The binder covers a surface made up of one side of a helix, a neighbouring pair of strands and the loops around them. The target is an archaeal Roadblock/LAMTOR2 domain-containing protein, and the binder is a nanobody, numbered sequentially along its chain rather than by an antibody scheme.

Target sequence: MEQRVLDGLLATEGVLQVALLDRDGLVTCTAPRHDDTVERLGQAVGPLDASKQSRITLHGEHGCVMAQSLKGGRVLILKCETGVNLGRIRGDFDQAIAAFDAAVL

Starting nanobody: QVQLAESGGGLVQPGGSLRLSCSASGGISGFGLVGWYRQAPGKQRELVASILLVEGGFTNYADSVKGRFTISRDNVEKRVYLEMNNLKPEDTAVYYCNANRLGGSYWGQGTQVTVSS

Predicted structure:
Amino acid sequence: MEQRVLDGLLATEGVLQVALLDRDGLVTCTAPRHDDTVERLGQAVGPLDASKQSRITLHGEHGCVMAQSLKGGRVLILKCETGVNLGRIRGDFDQAIAAFDAAVL
Amino acid sequence: QVQLAESGGGLVQPGGSLRLSCSASGGISGFGLVGWYRQAPGKQRELVASILLVEGGFTNYADSVKGRFTISRDNVEKRVYLEMNNLKPEDTAVYYCNANRLGGSYWGQGTQVTVSS
């Protein structure tokens, strides 16, 4: 279940918002559920112009945003706080990506 | 139809500076993520810098340009800039603007930057 993967990623310390976009760039799933703020972020980024497994990480004064293209053209987006364990967040992000990519067949 | 236009390229000596500009025919403010990429002869196109327009202050830089290049947007949201300082011969490439939004990803035609004595 896609929502369970996102809920698990949200539980990682410092993760504020997560979203899954379909191949057309539309938000299909969020954690927290029905979160308009992460929906706006997902809609603004749209489809990444990237080959498989392209990742972009953006840094700001108040946090980070990670976006990764998935197999099948979907995109996973995560927003987190500053001053957090980015290594752990990246590890959990990688696990979520693997879960979504394993479902593509 | 969206058309992106790059400007500001040219020939410059090592250690010099250039400022690239990217604009879109309908205005750049309609895009969520704008980036600069470059492609040197015989190499793959690589990300140089990107900026998230919907949430200000989020940027990304390639390790090779950190501390030397700055991506920014103007106050009226008409252009995205790449300020390039302390330029090196390895920065020589065609630089492309990329703009992303719901509905598509768009590229400019590129502007040449040449760093040579």

All structures here are models, and every effect on binding is predicted from them rather than measured. Each mutant is built on, and compared with, the best design so far, called the incumbent. Mutations always refer to the binder.

The F58V mutant is a far poorer predicted binder than the starting design. Binder F58, in CDR2, lies across target L58, H59, G60, G63, C64 and V65. With valine, no reliable complex is modelled, probably because the short side chain cannot cover this broad patch.

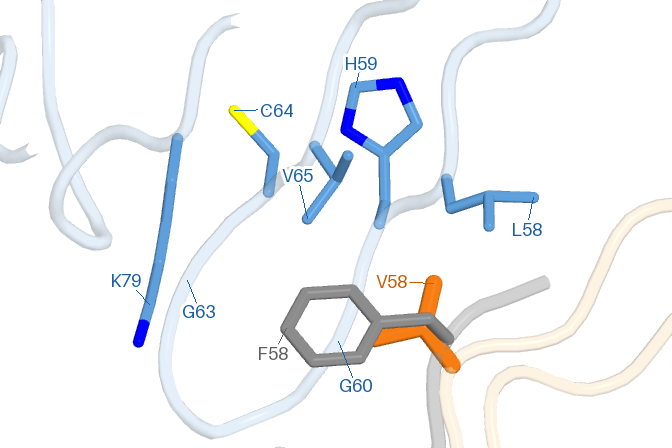
F58V beside target L58, H59, G60, G63, C64, V65 and K79, with the old side chain gray, the new one orange and target residues blue. Dashes in these pictures mark polar contacts in a single prediction; the text follows the consensus of the predictions, so the two can differ.

S105Y, in CDR3, gives a far better predicted binder and becomes the incumbent. Serine only grazes target P47 and D49, whereas tyrosine rests against P47, L48 and D49, plausibly burying more of that loop. Elsewhere, binder L33 gains a backbone hydrogen bond with target A44 and binder Y37 a hydrogen bond with target Q53, while binder E55 loses its salt bridge to target K79.

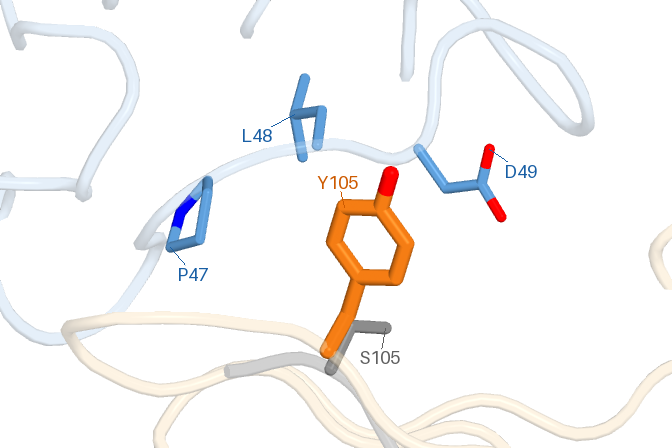
S105Y with target P47, L48 and D49.

With Y105G, the design is a far poorer predicted binder. The ring that covered target P47, L48 and D49 is gone, and the binder has no dependable placement. Glycine may also make this end of CDR3 too flexible.

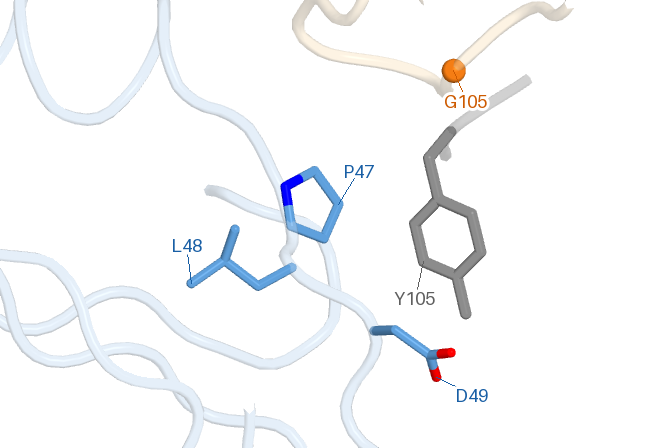
Y105G with target P47, L48 and D49.

The CDR2 mutant I51F, L52Q, T59I is a far poorer predicted binder and yields no credible complex. In the incumbent, I51 skims target L58, L52 sits against target A44, V45 and V65, and T59 pairs its backbone with target H59. Polar glutamine seems ill suited to the nonpolar site of L52, but the mutations cannot be judged separately.

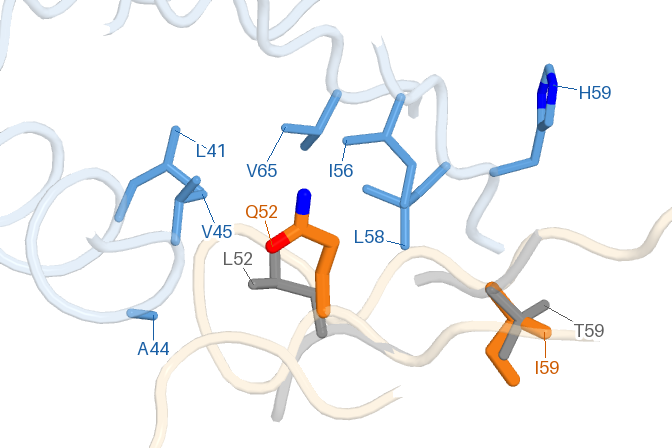
L52Q and T59I, laid onto the earlier design's pose, near target L41, A44, V45, I56, L58, H59 and V65.

L52T alone also makes a far poorer predicted binder, with no settled binding mode. Leucine bridges target A44 and V45 on the helix and V65 on a strand. Threonine is shorter and partly polar, so it probably leaves that hydrophobic space poorly filled.

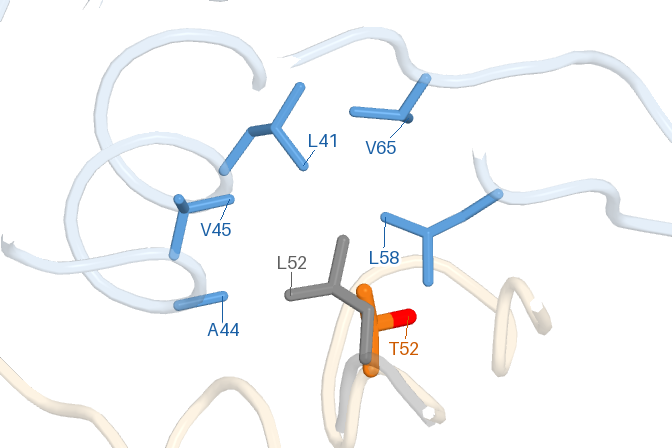
L52T with target L41, A44, V45, L58 and V65.

Together, G30D, L102G and Y105S produce a better predicted binder, and all are carried forward. Position 30, in CDR1, has no persistent target contact before or after. Position 102 gives up packing on target G25 and L26 for light contact with these and with Q43, G46 and P47, while the restored S105 just brushes P47.

Binder N100 gains a hydrogen bond to the backbone of target V45, and binder R45 no longer lies near the like-charged target K52. CDR3 may be settling closer to the target backbone, which would make the tyrosine dispensable, though no single mutation can be credited.

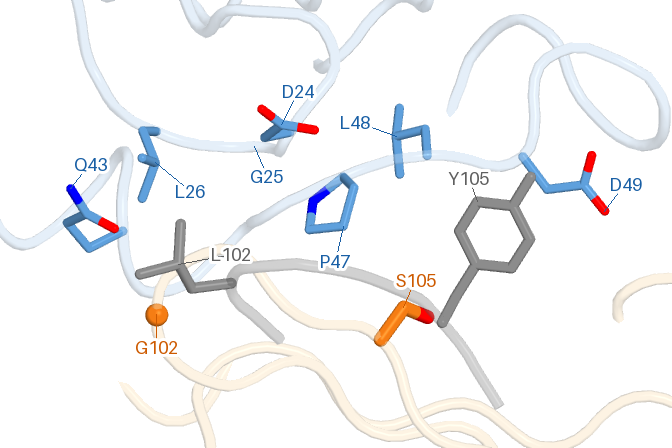
L102G and Y105S with target D24, G25, L26, Q43, P47, L48 and D49.

F58L is a poorer predicted binder than this incumbent. Leucine reaches the same target residues as phenylalanine, L58 to G60 and G63 to V65, but binder L52 loses contact with target V45 amid small gains elsewhere. A flat ring probably suits this glycine-containing surface better, with leucine a partial substitute and valine too short.

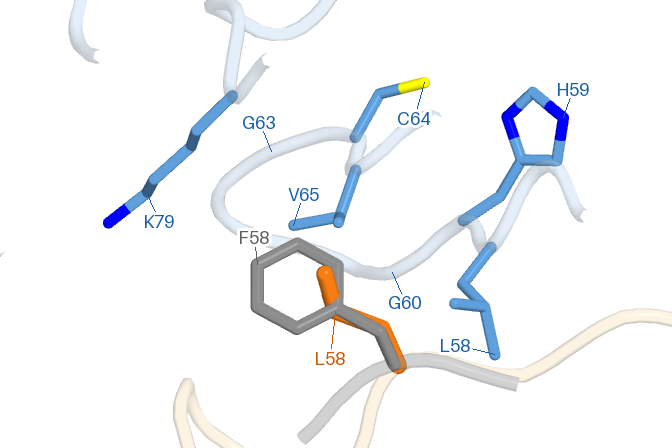
F58L with target L58, H59, G60, G63, C64, V65 and K79.

The G57L mutant, in CDR2, is a better predicted binder and takes over as incumbent. Like glycine, leucine makes only glancing contact with target H59, G60 and E61. The gains are nearby, where binder L52 now meets target L58 and binder V54 meets target L41 and A44. Replacing glycine may steady the loop.

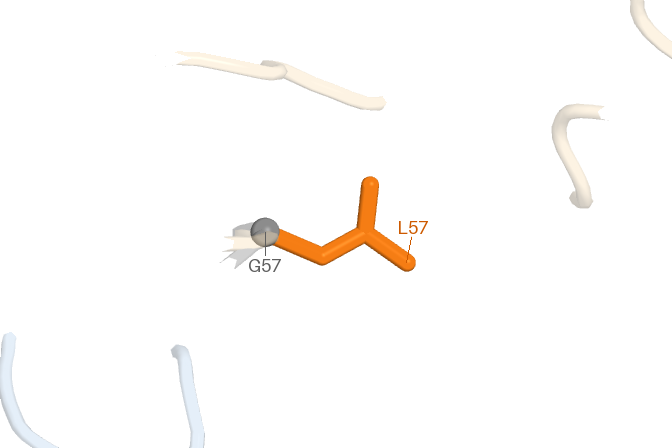
G57L, with no target residue close enough to be drawn.

Combining L33F, L57R and S105G yields a far poorer predicted binder. In CDR1, L33 packs against target V45 and forms a backbone hydrogen bond with A44, contacts that F33 reduces to a light touch. Position 57 stays peripheral. G105 lacks the hydrogen bond that S105 makes to target K52 in the incumbent, and binder Y37 and N98 also lose that lysine. Either the helix or the lysine contacts could account for the decline.

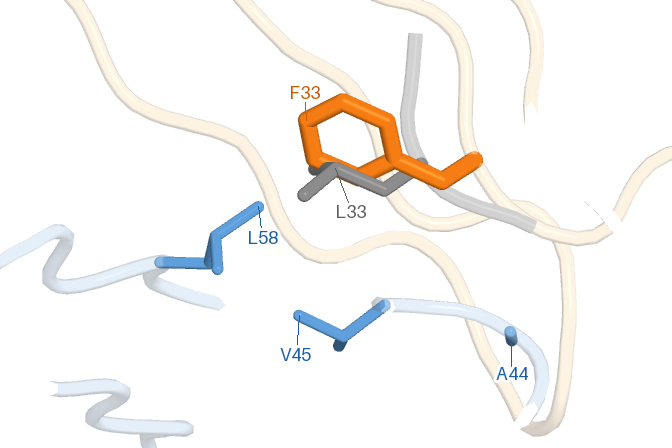
L33F with target A44, V45 and L58.

L57R on its own is an essentially unchanged predicted binder, so L57 stays. Arginine skirts target H59, G60 and E61 as leucine does, consistent with an exposed position. The preceding decline therefore more likely stems from L33F, S105G or both.

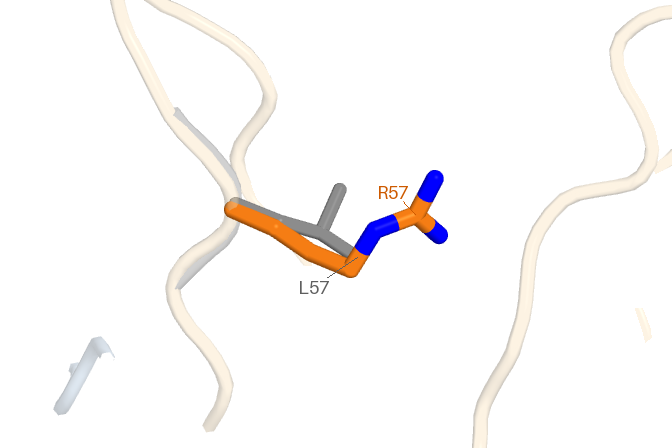
L57R, with no target residue near enough to appear.

E55R, L57G and N100H together make a far poorer predicted binder, for which no reliable pose emerges. In the incumbent, E55 forms a salt bridge with target R40, and N100 hydrogen-bonds to target K52 and the backbone of V45 and P47. Arginine would put like charges together, histidine may not fit the asparagine's site, and glycine reverses an earlier gain. Their shares are unresolved.

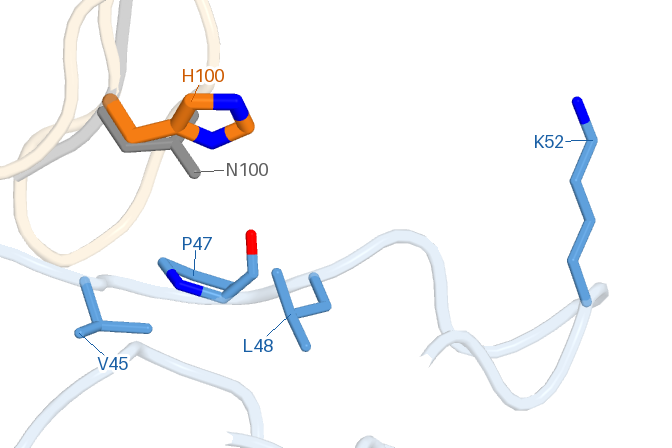
N100H with target V45, P47, L48 and K52.

T59A is neither a better nor a poorer predicted binder, and T59 is retained. Its hydrogen bond with target H59 runs from backbone to backbone, so alanine preserves it. The threonine side chain appears to add little.

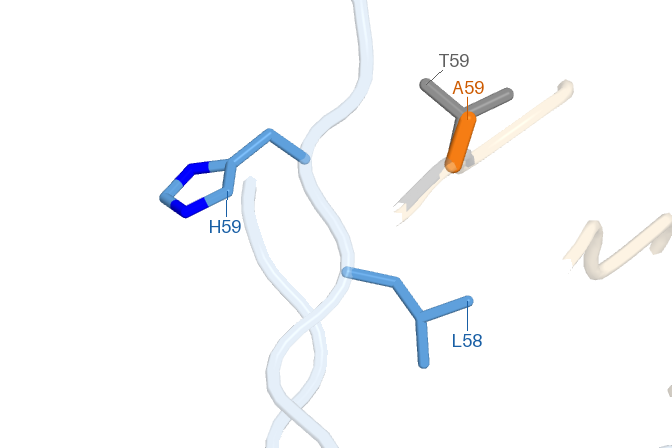
T59A with target L58 and H59.

A mutant bearing G32V, L33V and G103H is a far poorer predicted binder and cannot be placed with confidence. In the incumbent, G32 lies next to target A44, L33 holds A44 and V45, and G103 makes a backbone hydrogen bond with target D24. Bulk at either glycine could obstruct these close approaches, and V33 may fall short of V45, but none is tested separately here.

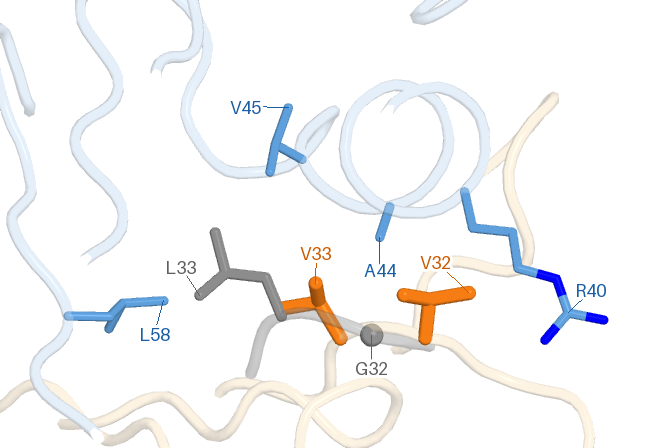
G32V and L33V with target R40, A44, V45 and L58.

F58Q, T59L and S105M likewise give a far poorer predicted binder without a defined complex. The mutations remove the ring from the target's strands, alter the residue paired with target H59, and take away the hydroxyl that bonds to target K52. The earlier single mutants at position 58 make F58Q a likely contributor.

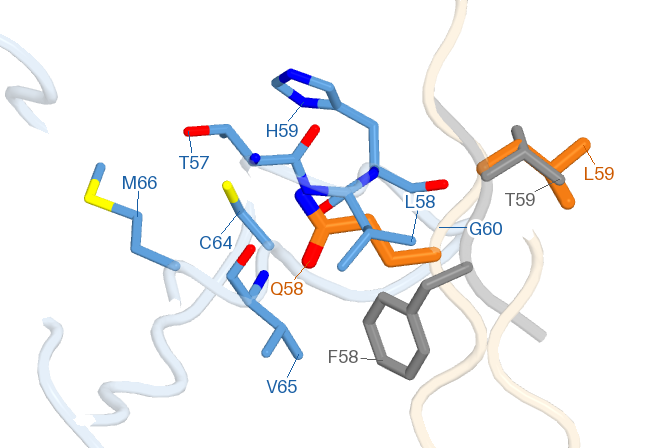
F58Q and T59L, laid onto the earlier design's pose, near target T57, L58, H59, G60, C64, V65 and M66.

With L52V, L57W and G102H, the nanobody is a far poorer predicted binder, and its position is uncertain. Valine shortens the side chain that contacts target A44, V45, L58 and V65, recalling L52T. Tryptophan adds bulk at the periphery, and histidine may disturb the backbone hydrogen bond between binder G102 and target Q43. The cause is not isolated.

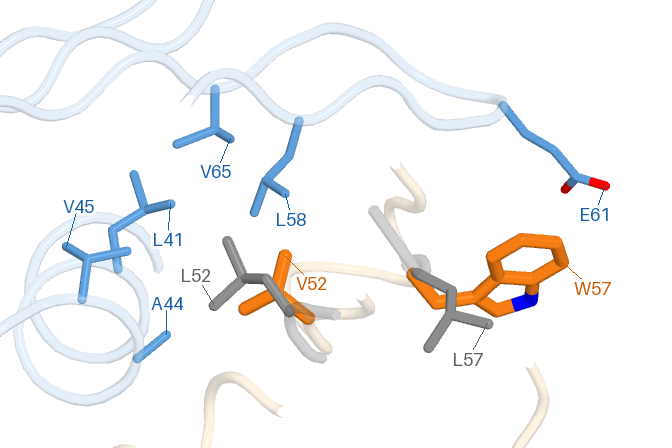
L52V and L57W with target L41, A44, V45, L58, E61 and V65.

The single mutation G32S results in a far poorer predicted binder. Serine presses on target A44, which glycine only approaches, but binder L33 loses its backbone hydrogen bond to that residue. Binder Y37 and N98 also lose target K52. Even a small side chain seems to hold CDR1 off the helix, so the added contact comes at the expense of others.

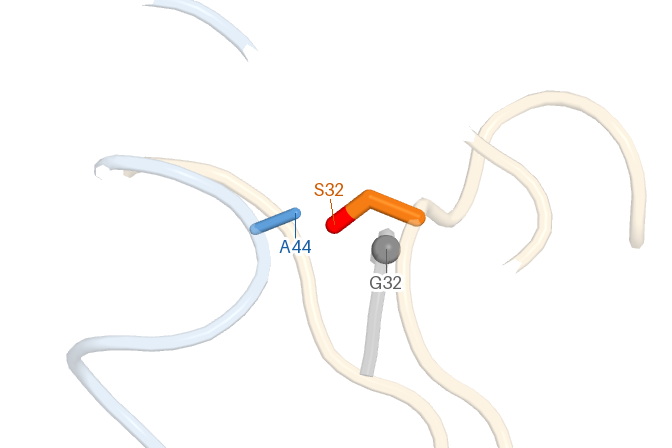
G32S with target A44.

T59Y is about as good a predicted binder as the incumbent, which remains in place. The backbone hydrogen bond with target H59 persists, as it does with alanine, suggesting that side-chain size matters little here.

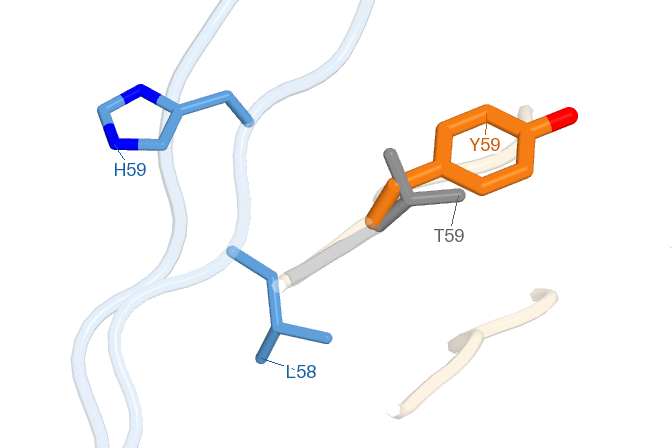
T59Y with target L58 and H59.

The best design overall is the G57L incumbent, which differs from the start by G30D, G57L and L102G. It is a far better predicted binder than the starting nanobody, and its interface is modelled with confidence.

Final nanobody: QVQLAESGGGLVQPGGSLRLSCSASGGISDFGLVGWYRQAPGKQRELVASILLVEGLFTNYADSVKGRFTISRDNVEKRVYLEMNNLKPEDTAVYYCNANRGGGSYWGQGTQVTVSS

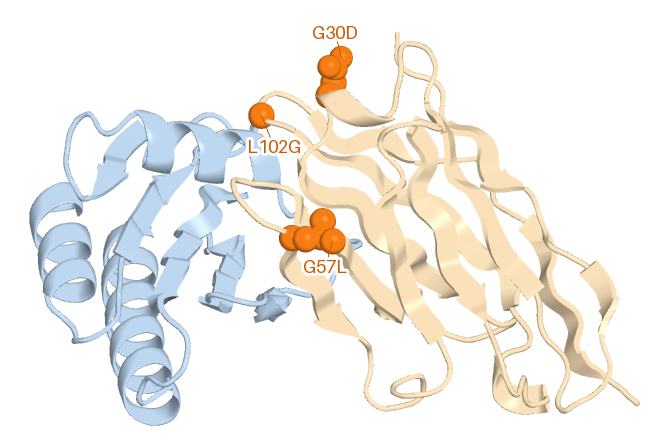
The final complex, with the target pale blue, the binder pale orange and the side chains that differ from the start as orange spheres.

Against this target, the predictions favor a hydrophobic centre, with an aromatic ring at binder position 58 over the target's strands and a leucine at 52 between strands and helix. Along the helix they favor glycine at 32, which appears to let L33 bond to target A44 and pack on V45. Position 59 contributes through its backbone and accepts small or large side chains, while leucine and arginine serve about equally at 57.

Around that centre, the best model pairs binder E55 with target R40, and sets binder G102 and G103 against the backbone of target Q43 and D24. It surrounds target K52 with hydrogen bonds from binder N98, N100 and S105 and packing from Y37 and W107, although support for these individual contacts is mostly indirect. Tyrosine at 105 is favored alongside L102 but is not needed in the later designs. The changes to avoid are shorter or polar side chains at 52 and 58, added bulk at 32, and glycine at 105.